The target is the bleomycin resistance protein from Actinomycetes.

Target sequence: MILGVDHVGLATAEPARAGEQLAALGMVRTDHGRADAYGVACEFWNLPGDRAGTAVELVSPTRAGSAVDGRLAGQGPGLYHLALAVDDLAGETARLRRSGFLALDAEPCRGARPGMSVAFLYLPEPAELLVELVHYAPPAPSR

Starting binder, a nanobody numbered sequentially along its chain: QVQLQESGGGLVQPGGSLRLSCAASGTNLKKNLVGWYRQAPGKERELVASIFKDLFTKYAESVEGRFTISRDNVKNTLYLQMNSLKPEDTAMYYCRDETKESWGQGTQVTVSS

Every structure and binding change described here is a computational prediction rather than an experimental observation.

## Candidate 1: Y59I

Is Y59I likely to strengthen binding?

Prediction: No, it is probably neutral.

The binder's Y59, in CDR2, rests against target R63 and G65 and hydrogen-bonds to the G65 backbone. Isoleucine gives these up, keeping only a backbone-to-backbone hydrogen bond with target A37. Meanwhile, binder T57 gains hydrogen bonds to the target backbone at G65, S66 and A67, which may offset the loss. The starting design remains the running best.

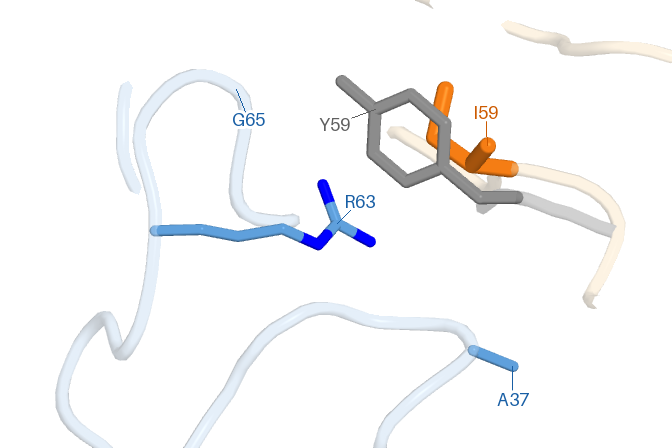
Y59I beside target A37, R63 and G65, with the old side chain in gray, the new one in orange and the target's residues in blue. Only one of the repeated predictions is pictured each time, with dashes for its possible hydrogen bonds; the text follows the consensus of the predictions, so the two can differ.

## Candidate 2: F52L

F52L: keep or toss, as far as binding goes?

Prediction: Either. Binding looks essentially unaffected.

In the binder's CDR2, F52 lies on a hydrophobic patch formed by target L102, L104 and Y122. Leucine loses L102 but still reaches the other two, and binder K53 gains a salt bridge with target E128. A somewhat smaller hydrophobic side chain seems adequate here. With no gain, the running best keeps F52.

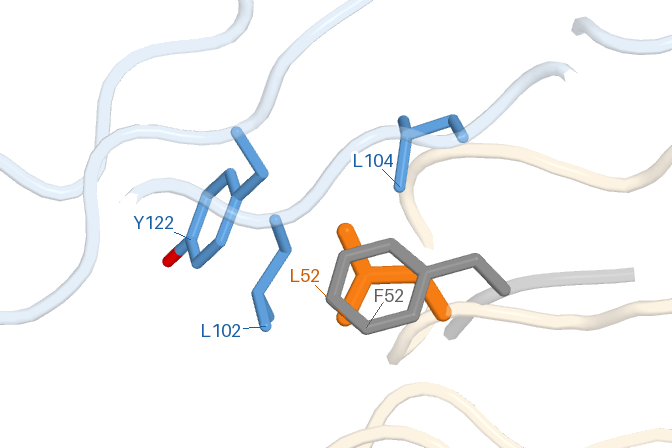
F52L with target L102, L104 and Y122.

## Candidate 3: K53R

How is K53R expected to bind relative to the running best?

Prediction: Likely about as well.

The binder's K53, also in CDR2, hydrogen-bonds to target Y122. Arginine preserves that bond and adds a salt bridge with target E128. However, binder F56 loses contact with target D105, T57 with target A67, and Y59 with the target's G65 backbone. These losses may cancel the benefit of the new charge pair, and K53 stays.

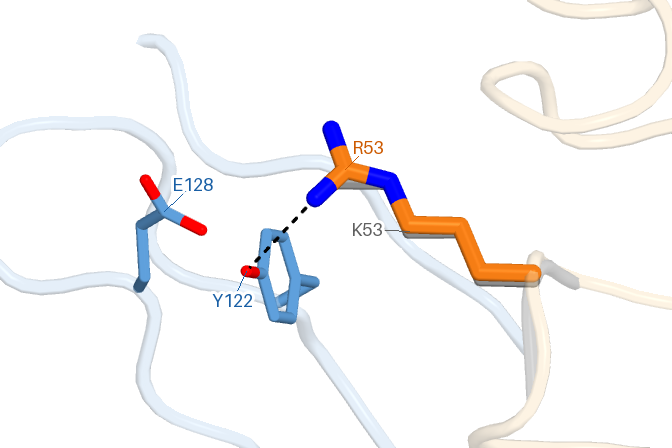
K53R with target Y122 and E128.

## Candidate 4: K58L

Is K58L likely to make binding tighter?

Prediction: No, it probably makes little difference.

The binder's CDR2 residue K58 touches target Y38, D105 and C109, forms a salt bridge with D105 and hydrogen-bonds to the E107 backbone. Leucine retains only the Y38 contact. Elsewhere, binder K53 pairs with target E128, which might compensate. Exposed polar contacts also compete with water, so they can be worth less than they appear. The running best is unchanged.

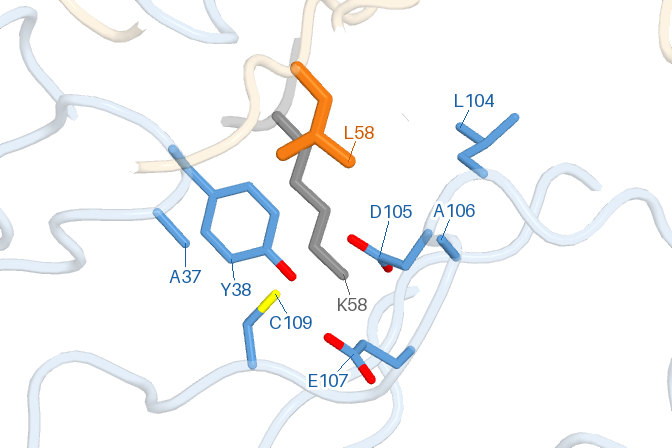
K58L with nearby target residues, including Y38, D105, E107 and C109.

## Candidate 5: F52Y

For binding, is F52Y one to keep or to toss?

Prediction: Either, since binding is expected to hold steady.

Tyrosine at binder position 52 covers target L102, L104 and Y122 just as phenylalanine does, and its hydroxyl finds no hydrogen-bond partner on the target. Binder T68, in the framework, gains a hydrogen bond to target R63. The patch apparently accepts the hydroxyl without rewarding it, so F52 stays.

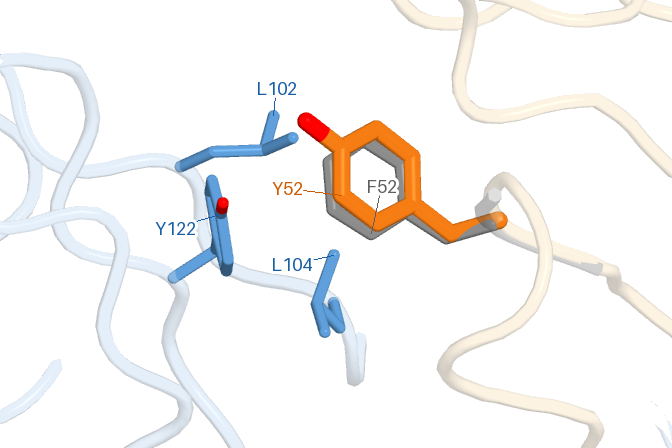
F52Y with target L102, L104 and Y122.

## Candidate 6: L33I

What binding outcome is expected for L33I, compared with the running best?

Prediction: Binding is likely impaired.

The binder's L33, in CDR1, leans against target L104, and isoleucine does the same, so the contacts do not explain the decline. Isoleucine branches closer to the backbone, which might make it a more awkward fit. The mutation is dropped.

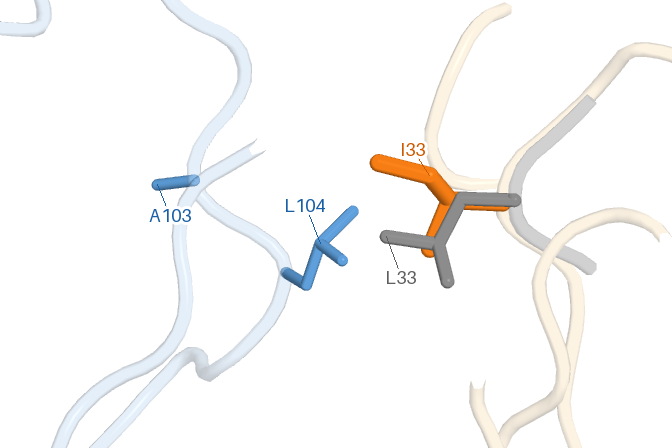
L33I with target A103 and L104.

## Candidate 7: F56H

Is F56H likely to strengthen binding?

Prediction: Yes, it likely does.

The binder's F56, in CDR2, sits among target Y38, L104, F120 and the acidic D105. Histidine keeps the contacts with the first three and hydrogen-bonds to D105. Elsewhere, binder T68 gains a hydrogen bond to target R63, while binder L55 loses its backbone bond to target Y80. A smaller, more polar side chain plausibly suits a site with a carboxylate at its edge. F56H is carried forward as the running best.

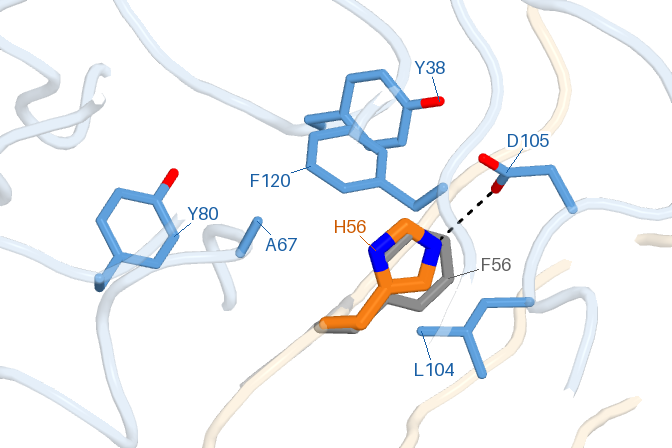
F56H with nearby target residues, including Y38, L104, D105 and F120.

## Candidate 8: T57I

T57I: keep or toss, judging by binding?

Prediction: Keep. Binding is expected to improve.

In the running best, the binder's CDR2 residue T57 touches target A67. Isoleucine holds that contact and extends to target S66. Both side chains branch near the backbone, but isoleucine is longer and wholly nonpolar, so it probably buries more of this target loop. The running best now carries F56H/T57I.

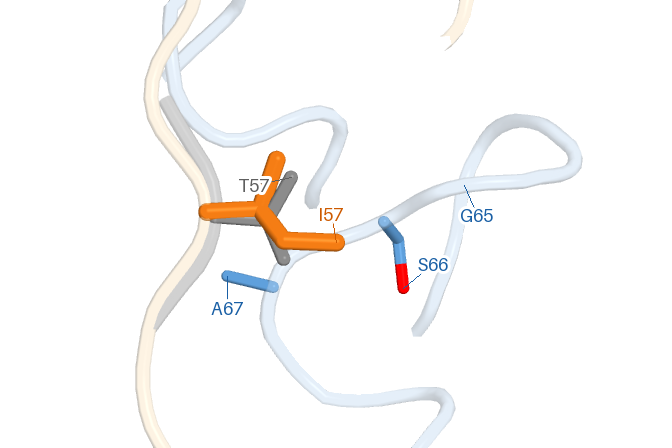
T57I with target G65, S66 and A67.

## Candidate 9: H56T

How should H56T compare with the running best in binding?

Prediction: It is likely comparable.

Threonine at binder position 56 gives up histidine's hydrogen bond to target D105 and its contact with F120, and only grazes target Y38, A67, Y80 and L104. Binder K53 now settles against target Y122, and binder L55 recovers its backbone bond to Y80. Neither the ring nor the D105 bond seems essential, perhaps because neighbors adjust around a small polar residue. H56 stays.

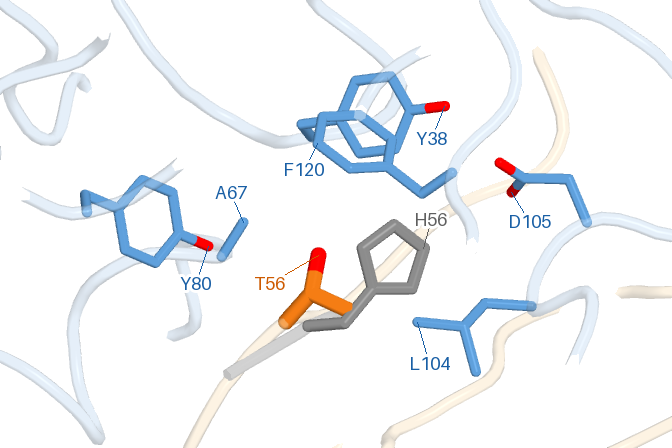
H56T with nearby target residues, including Y38, Y80, L104 and D105.

## Candidate 10: F52R

Is F52R likely to make binding stronger?

Prediction: No, it probably weakens it greatly.

Arginine replaces the binder ring that covers target L102, L104 and Y122. The modelled complex no longer settles into a reliable arrangement, so no new contacts can be described. A likely cause is the cost of placing a charge on a hydrophobic patch. The running best keeps F52.

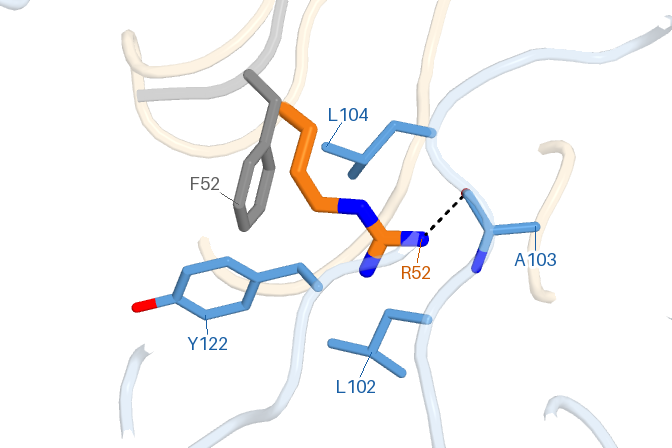
F52R with target L102, A103, L104 and Y122.

## Candidate 11: Y59D

Keep or toss Y59D, where binding is concerned?

Prediction: Toss. Binding is expected to worsen.

Aspartate at binder position 59 keeps the backbone bond with target A37 and forms a salt bridge with target R63. It loses tyrosine's packing against R63 and its hydrogen bond to the target's G65 backbone. In the binder framework, F67 loses a backbone bond to R63, and E64 loses contact with the like-charged target D36. The salt bridge apparently cannot replace what tyrosine provides, so Y59 stays.

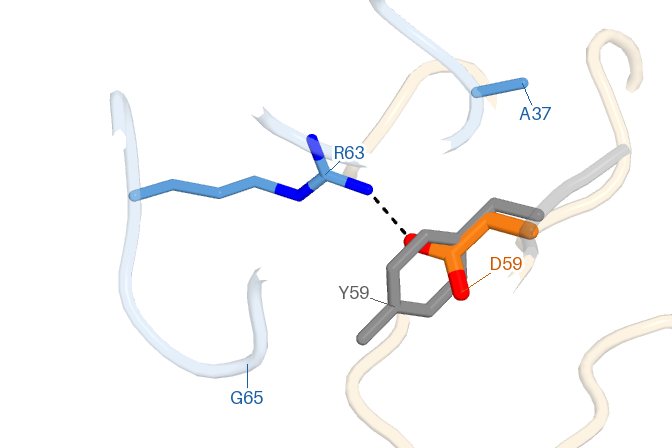
Y59D with target A37, R63 and G65.

## Candidate 12: Y59F

Relative to the running best, what is expected of binding with Y59F?

Prediction: It is likely weaker.

Removing the hydroxyl from binder Y59 preserves the contacts with target A37 and R63 but breaks the hydrogen bond to G65. Binder F67 and T68 also lose their bonds to R63. Y59I lost the G65 bond at no predicted cost, but binder T57 was then available to bond to that loop. I57 has no hydroxyl to offer, which may make tyrosine's more valuable. The mutation is dropped.

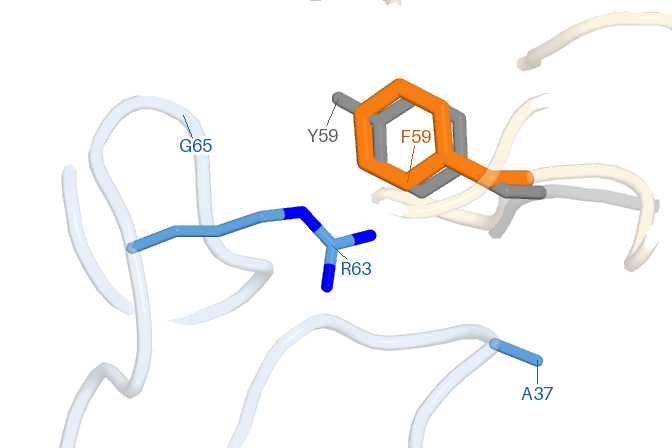
Y59F with target A37, R63 and G65.

## Candidate 13: F52W

Is F52W likely to improve binding?

Prediction: No, it probably weakens it sharply.

Tryptophan keeps binder position 52 aromatic, yet no dependable bound structure emerges. Since leucine and tyrosine were tolerated in the starting design, the wider double ring may simply be too bulky for the space over target L102, L104 and Y122. Without a trustworthy structure, that remains a guess. F52 stays.

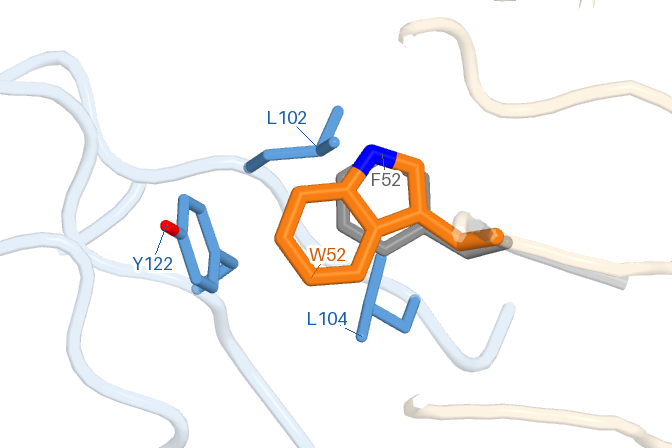
F52W with target L102, L104 and Y122.

## Candidate 14: Y59W

Y59W: keep or toss, in terms of binding?

Prediction: Toss. Binding is expected to become much worse.

Tryptophan at binder position 59 keeps the backbone bond with target A37 and touches more of the target, reaching Y38, G39, R63 and G65. However, the hydrogen bond to G65 disappears, as does binder T68's bond to R63. The large ring may crowd the site while failing to replace the hydroxyl, so its extra contacts need not mean a better fit. Y59 stays.

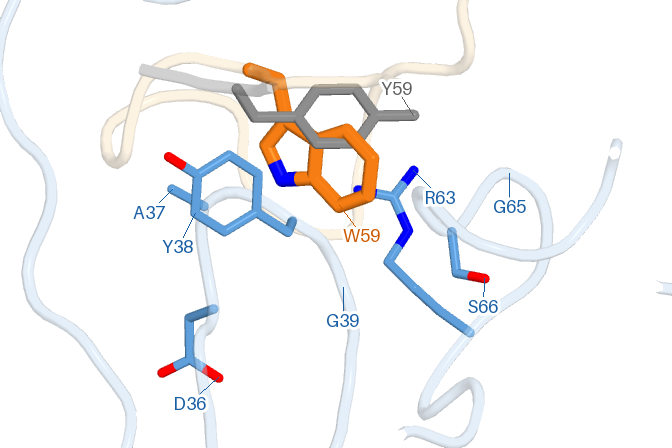
Y59W with nearby target residues, including A37, Y38, G39, R63 and G65.

## Candidate 15: F52V

How is binding expected to fare with F52V against the running best?

Prediction: It is likely to be severely impaired.

Valine at binder position 52 reaches only target Y122, losing L102 and L104, and the binder shifts on the target. Binder H56 trades its hydrogen bond to target D105 for one to Y80, while binder D54 and I57 lose contact with target G70 and S66, respectively. Binder K53 gains contact with Y122 and a salt bridge with target E128. Valine seems too short to anchor the loop, and the mutation is dropped.

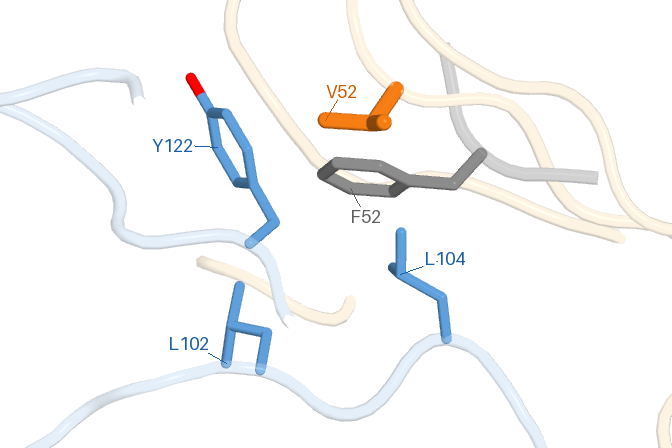
F52V with target L102, L104 and Y122.

## Candidate 16: L33F

Is L33F likely to strengthen binding?

Prediction: No, the effect is probably neutral.

Phenylalanine at binder position 33 keeps leucine's contact with target L104 and adds L102. There appears to be room for a ring, though the contacts do not show why the extra reach brings no predicted gain. L33 stays.

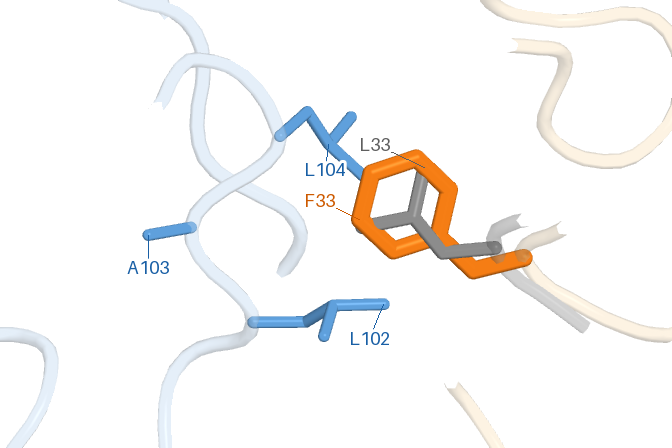
L33F with target L102, A103 and L104.

## What the predictions favor

The best design overall carries F56H/T57I. It is predicted to bind much better than the starting nanobody, with moderate confidence in the modelled interface.

Final sequence: QVQLQESGGGLVQPGGSLRLSCAASGTNLKKNLVGWYRQAPGKERELVASIFKDLHIKYAESVEGRFTISRDNVKNTLYLQMNSLKPEDTAMYYCRDETKESWGQGTQVTVSS

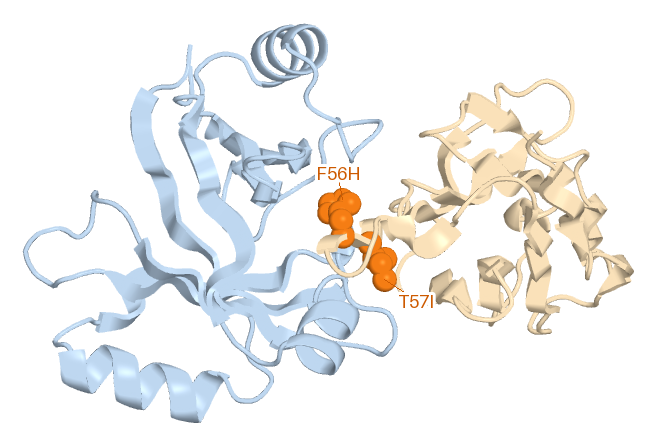
The whole final complex, with the target in pale blue, the binder in pale orange and the side chains changed by F56H/T57I as orange spheres.

The binder's CDR2 carries most of the interface. At position 52, the predictions favor a medium-sized hydrophobic or aromatic side chain over target L102, L104 and Y122. Phenylalanine, leucine and tyrosine are comparable in the starting design, while arginine, tryptophan and valine fare far worse in the improved one. Binder position 33 meets the same patch and accepts leucine or phenylalanine more readily than isoleucine.

At binder position 56, beside target D105, the predictions prefer histidine to phenylalanine, and threonine does about as well as histidine. At position 57 they prefer nonpolar isoleucine against target S66 and A67. With H56 and I57 in place, position 59 favors tyrosine, which can both lie against target R63 and hydrogen-bond to the G65 backbone. Aspartate, phenylalanine and especially tryptophan are disfavored there.

Charge pairs offer little predicted reward: adding one at binder position 53 or removing one at 58 barely matters. The predictions instead favor side chains that fit their sites closely, and argue against charge, excess bulk or a short side chain at the position 52 anchor.